The target is a thioredoxin domain-containing protein from Globisporangium.

Target sequence: MSGDSFLKGVELINAKGDTIQGDVAVRDKVVALFFSAEWCPYCRDFLPALKKFYEEANAETPQLEIVLVSSDNSSEEHFAYLKDKQGPWWSIPFEGTLRTELKLKYETAARKELQEIGLVERKGGLPSLLIVTQAGDVVDRNGVEAVEKDGIKALEKWL

Starting minibinder: QVPSVPAEPLAALRQLLRESGVDLPVPSPAYRRRFELIDRAEAGELSEAERRELWQAIRDRVRYVEGEYGASTSEALQALKELLQ

Backbone model:
């Protein structure tokens, strides 16, 4: 089996205010990082397809975990997005450095964030759905397109 | 009771939609709908419900441009912000 999860030691939160250890949340699942913000209409347009995908992927046994990486403008906007519009998955906490670290590592952020995180050129904007291994290596950067085009069949290529 | 959007803000909305649309991999029907609303507003053809939809599209676009690009000196963005005040 591969080594440690890149989310080991990370505490994730959900819409109910529950917390979970990140490696526990993603164990034995396809891991998808969802770079998103409520102010982005394209993110909101994608959410129905993503929710359907999540529900279908996990209908019989848990096979997929989604982790939100927020580009919202504040902790309040992030939590409102989680509560009001996101699916029943997990999020990187708004506070702390991990949101910035993940945006920099995966070169994925809103344009206004690039200077503040020290990134000259991004590989992706919002929405992005990145499929990663337990170690955090990129499997597929085009998860939004795959989900919108192929629906549940997209999962097969990531299992 | 929903007021019409004046011509200058309509032009500003069209400009911002075009400029920020380059980030879309494929234009959605909702995105194309916004241009249709502008065209019909310019023709004086919107229903009250459609005027409400257009005002929401303006609020959404301002939020998007500020969220994606940050604070801006764009004249188009400022025209929409003044309209919403």
């Amino acid at each position: 089996m591969s080594g440690d999860s890149f989310l080991k030691g990370v505490e994730l939160i959900n819409a109910k205010g529950d917390t979970i250890q990140g490696d526990v949340a993603v164990r034995d699942k396809v891991v998808a990082l969802f770079f998103s913000a409520e102010w982005c209409p394209y993110c909101r347009d994608f959410l129905p397809a993503l929710k359907k995908f999540y529900e279908e992927a996990n209908a019989e046994t848990p096979q997929l975990e989604i982790v939100l990486v927020s580009s919202d403008n504040s902790s309040e906007e992030h939590f409102a997005y989680l509560k009001d519009k996101q699916g029943p998955w997990w999020s990187i906490p708004f506070e702390g450095t991990l949101r910035t670290e993940l945006k920099l590592k995966y070169e994925t952020a809103a344009r206004k964030e690039l200077q503040e995180i020290g990134l000259v050129e991004r590989k992706g904007g919002l929405p992005s759905l990145l499929i990663v291994t337990q170690a955090g290596d990129v499997v597929d950067r085009n998860g939004v397109e795959a989900v919108e085009k192929d629906g549940i069949k997209a999962l097969e290529k990531w299992l | 009771q929903v007021p019409s959007v004046p011509a200058e803000p309509l032009a500003a909305l069209r400009q911002l939609l075009r400029e920020s649309g380059v980030d879309l991999p494929v234009p959605s029907p909702a995105y194309r709908r916004r241009f249709e609303l502008i065209d019909r507003a310019e023709a004086g053809e919107l229903s009250e419900a459609e005027r409400r939809e257009l005002w929401q599209a303006i609020r959404d676009r301002v939020r998007y441009v500020e969220g994606e690009y940050g604070a801006s000196t764009s004249e188009a963005l400022q025209a929409l912000k003044e309209l919403l005040q």

Nothing here is measured in a lab: structures and outcomes alike are computed predictions.

## Trial 1

Q: True or false: with D23P/D60S, the binder is predicted to bind less well than the starting design.

A: True, much less well. Binder Asp23 loses its salt bridge to target Arg111, Ser60 offers target Arg44 a hydrogen bond instead of a salt bridge, and binder Leu24 leaves target Tyr42. Removing two acids that face arginines probably hurts, though their shares cannot be separated.

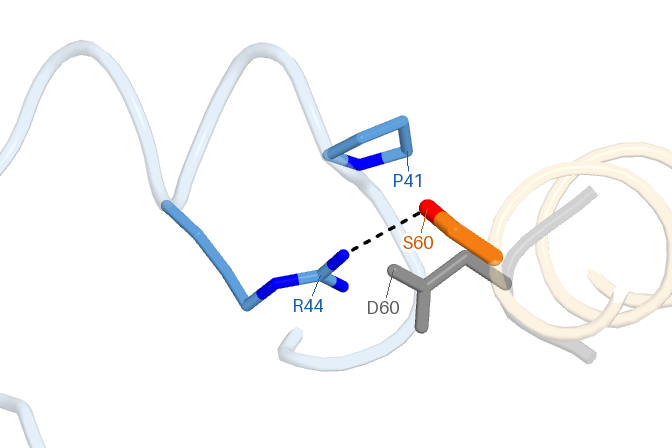
D60S near target Pro41 and Arg44, with the old side chain gray, the new one orange and target residues blue. In every panel, a dashed line is a polar contact in that particular model; the discussion ignores those that don't recur across predictions.

## Trial 2

Q: Would switching to R63M/E68H improve predicted binding?

A: No, it is a large setback. Binder Arg63 normally pairs with target Glu38 and rests on Trp39, while binder Glu68 pairs with target Arg111 and Arg122. Both charges disappear, and the variant cannot be placed reliably on the target.

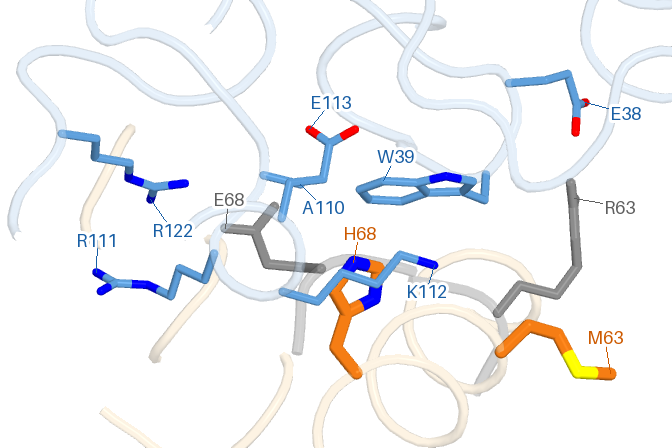
R63M/E68H laid onto the earlier pose, near target Glu38, Trp39, Arg111 and Arg122.

## Trial 3

Q: Would A41G/T73D strengthen the predicted grip?

A: Yes, and both mutations are kept. Neither binder position, in helix 2 and a loop respectively, has a steady target contact, so the effect seems indirect. Elsewhere, binder Ser20 now packs against and hydrogen-bonds to target Tyr42, and binder Ala30 meets target Asp45.

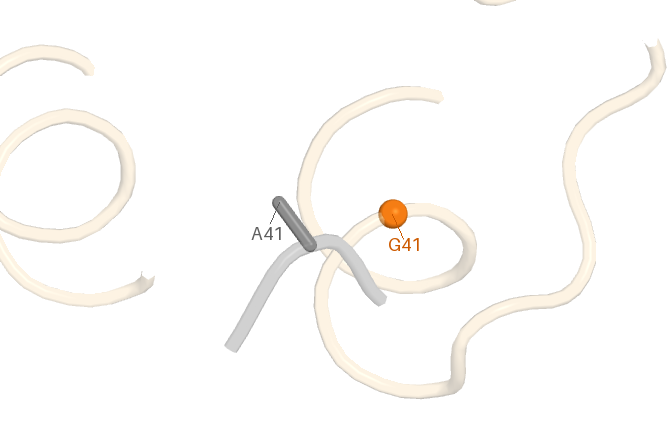
A41G, with no target residue close enough to draw.

## Trial 4

Q: Will R63N let the binder engage more strongly in the prediction?

A: No, less strongly. In binder helix 3, the short, neutral asparagine loses the salt bridge to target Glu38 and only grazes Trp39. Arginine's reach and charge seem worth its proximity to the target's positive Arg44.

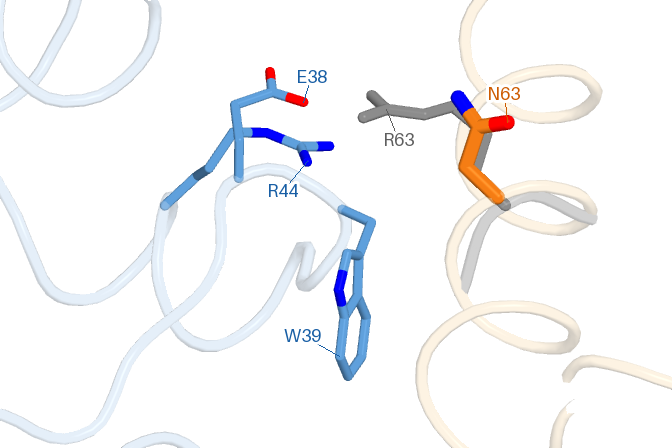
R63N near target Glu38, Trp39 and Arg44.

## Trial 5

Q: True or false: R34A/R63A is predicted to bind less well than the best design so far.

A: True. Binder Arg34, in helix 2, loses its salt bridge to target Asp45, and Ala63 loses the one to Glu38. Binder Ser28 replaces Ser20 against target Tyr42. The lost charge pairs are a likely cause, but Arg34's own share is unknown.

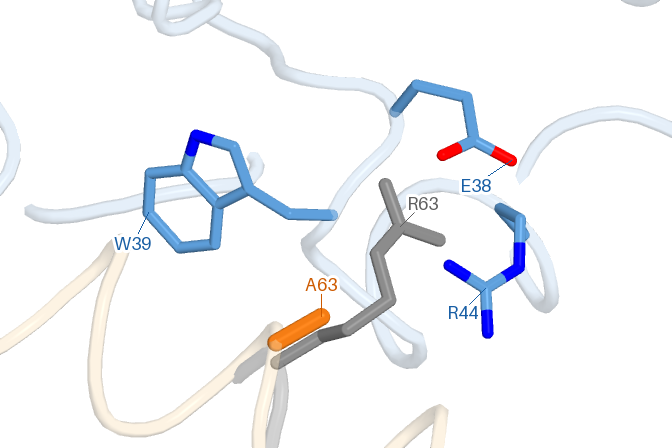
R63A near target Glu38, Trp39 and Arg44.

## Trial 6

Q: Would adopting D23E improve predicted binding?

A: Yes, and it is carried forward. From binder helix 1, aspartate pairs only with target Arg111, whereas glutamate pairs with both Arg111 and Arg122. One extra methylene apparently puts the same charge within reach of both.

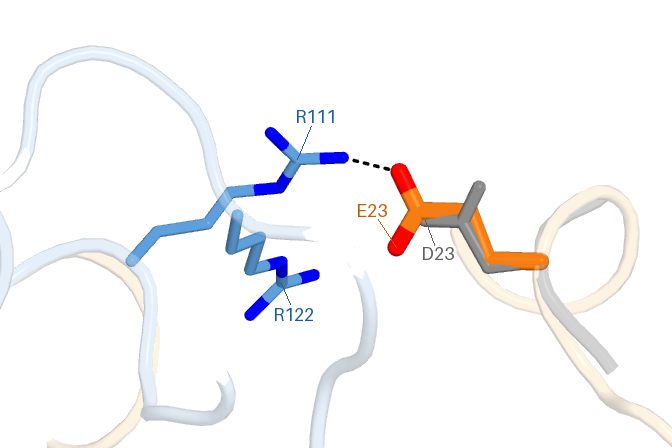
D23E near target Arg111 and Arg122.

## Trial 7

Q: Would D60N/R63L tighten the modelled grip?

A: No, it weakens it greatly. Binder Asn60 only hydrogen-bonds to target Arg44, while Leu63 loses target Glu38 and hardly meets Trp39. The binder's Ser20 and Glu23 also let go of target Tyr42 and Arg111, respectively. Polar or greasy side chains seem poor substitutes for this pair of charges.

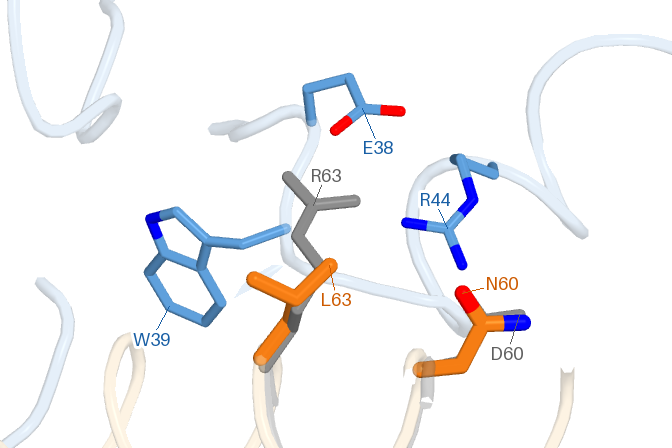
D60N/R63L near target Glu38, Trp39 and Arg44.

## Trial 8

Q: Will P9A make the predicted engagement stronger?

A: No, weaker. Neither proline nor alanine at this position in binder helix 1 steadily contacts the target. Binder Glu68 loses its salt bridge to target Arg111, but the contacts do not show why.

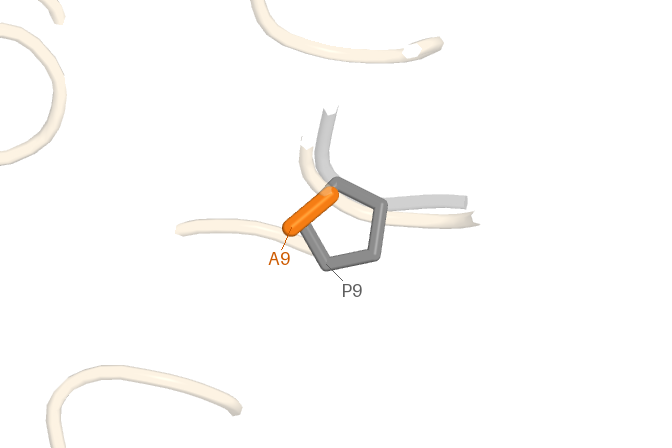
P9A, with no target residue close enough to draw.

## Trial 9

Q: True or false: with S20A, predicted binding falls below that of the best design so far.

A: True, far below. Binder Ser20 packs against target Tyr42 and hydrogen-bonds to it, while alanine only brushes the ring. The small hydroxyl group probably helps seat helix 1 there.

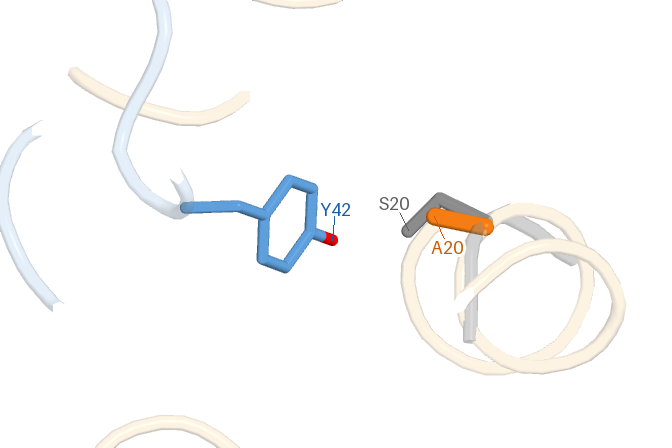
S20A beside target Tyr42.

## Trial 10

Q: Would moving to P9A/P27I improve predicted binding?

A: Yes, and both mutations stay. Neither position steadily touches the target, but binder Val26 now packs against target Glu148. Since P9A alone is a setback, P27I makes the difference here, perhaps by letting its loop settle differently.

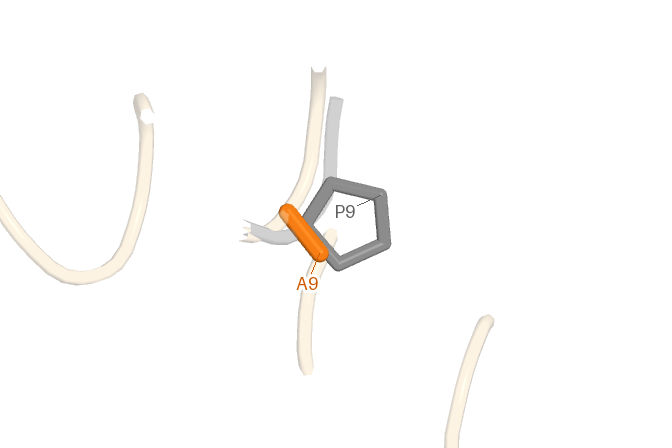
P9A in the P9A/P27I variant, with no target residue close enough to draw.

## Trial 11

Q: Would R61Q strengthen the computed grip?

A: Yes, and it is kept. Binder Gln61, in helix 3, retains arginine's hydrogen bond to target Tyr42 without the charge. Binder Pro25, Asp60 and Arg63 gain packing against target Pro127, Pro41 and Glu38, respectively, suggesting a snugger fit. Binder Val26 leaves target Glu145, and Ser20 loses its hydrogen bond to Tyr42, so that bond is not essential.

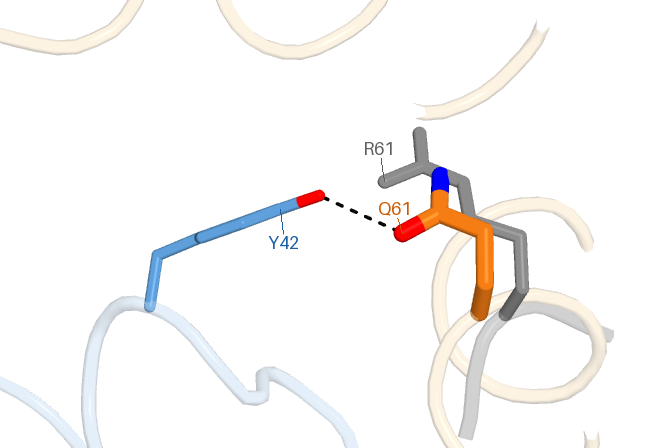
R61Q beside target Tyr42.

## Trial 12

Q: Will E68K let the binder engage more strongly in the model?

A: No, less strongly. Binder Glu68, in helix 3, packs against target Trp39, Ala110 and Arg111, hydrogen-bonds to the backbone of Arg111 and Lys112, and pairs with Arg122. Lysine keeps only the packing on Arg111, where like charges probably repel.

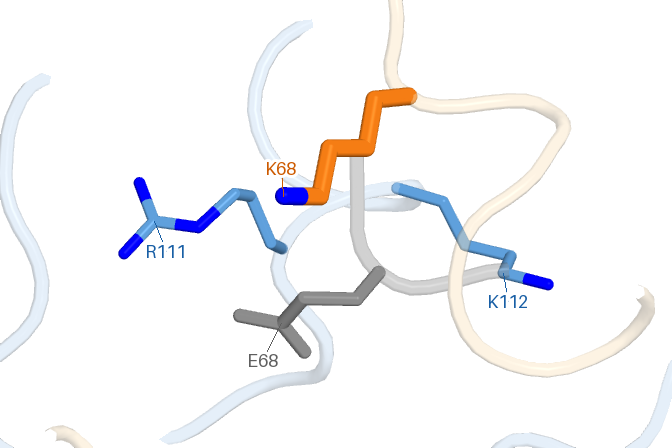
E68K near target Arg111 and Lys112, with the old binder laid onto the new pose.

## Trial 13

Q: True or false: with E66D, the binder is predicted to bind less well.

A: False; it binds about as well, and the mutation is not kept. Either acid at this position in binder helix 3 only skims target Lys112, so length seems to matter little.

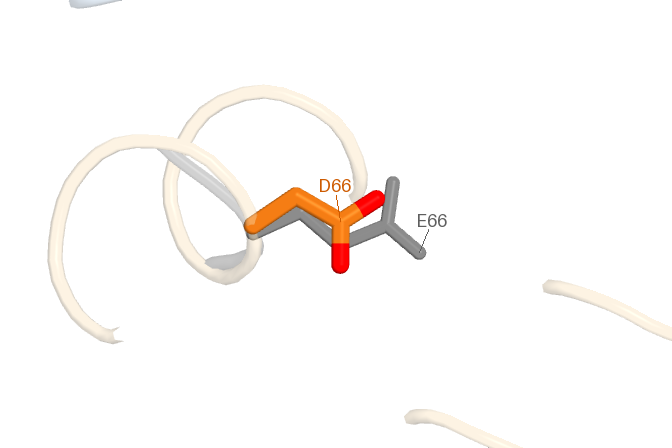
E66D, with no target residue close enough to draw.

## Trial 14

Q: Would trading the best design so far for P25N/E66K improve predicted binding?

A: No, it is a setback. Binder Pro25 lies against target Pro127 and Val144, a nonpolar patch that asparagine leaves, and binder Val26 comes off target Glu148. Lys66 still only skims target Lys112. Lost loop packing is a plausible cause, though the charge reversal may contribute.

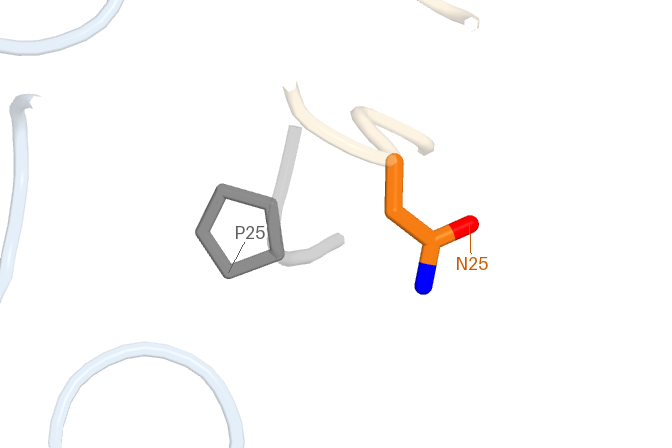
P25N, with the old binder laid onto the new pose and no target residue close enough to draw.

## Trial 15

Q: Would L17F/Y64N firm up the predicted grip?

A: No, it loosens it greatly. Binder Tyr64, in helix 3, covers target Trp39, Cys40, Pro41 and Tyr42, while asparagine reaches only the last two. Binder Phe17, like leucine, just grazes Tyr42. Binder Ser20's packing and Glu23's salt bridges also vanish. The missing ring at 64 is the likelier cause, but it is not tested alone.

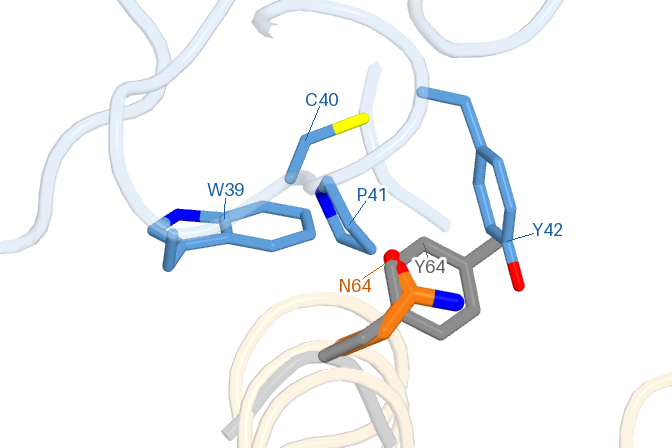
Y64N near target Trp39, Cys40, Pro41 and Tyr42.

## Trial 16

Q: Will Y31H/E68R give stronger predicted engagement?

A: No, far weaker, and no dependable bound structure emerges. Binder Tyr31, in helix 2, normally packs against target Tyr42. Arginine at 68 would face the target's own arginines, echoing E68K, though the mutation at 31 may add to the loss.

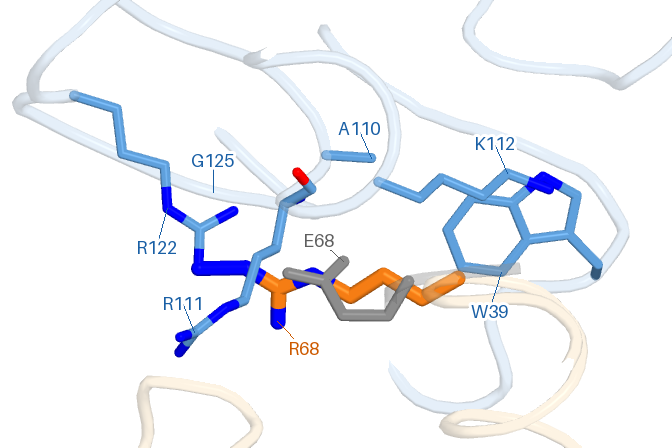
E68R near target Trp39, Arg111, Lys112 and Arg122.

## What this target wants

The best design carries P9A/D23E/P27I/A41G/R61Q/T73D. It is predicted to bind far better than the start, with a confidently modelled interface.

Final sequence: QVPSVPAEALAALRQLLRESGVELPVISPAYRRRFELIDRGEAGELSEAERRELWQAIRDQVRYVEGEYGASDSEALQALKELLQ

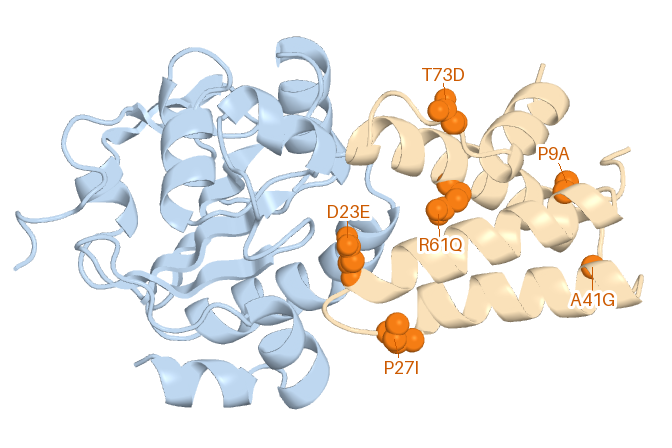
The final complex, with the target pale blue, the binder pale orange and side chains that differ from the start as orange spheres.

The predictions favor a binder that covers the target's stretch from Trp39 to Tyr42 and matches the charges around it. Binder Tyr64 lays an aromatic ring across that stretch, while Ser20, Leu24 and Tyr31 surround target Tyr42. At binder position 61, neutral glutamine serves Tyr42 better than arginine.

For the target's Arg111 and Arg122 patch, they favor glutamates at binder positions 23 and 68. Binder Asp60 pairs with target Arg44, and binder Arg63 and Arg34 pair with target Glu38 and Asp45, although 60 and 34 are never mutated alone. The binder's Pro25 and Val26 add packing against target Pro127, Val144 and Glu148.

The predictions disfavor a positive charge at 68, a neutral residue at 63 and alanine at 20. Less certainly, they argue against removing the acid at 60 or the rings at 25 and 64. Position 66 accepts either acid, and positions without target contacts can still shift the outcome, so they should not be assumed free to change.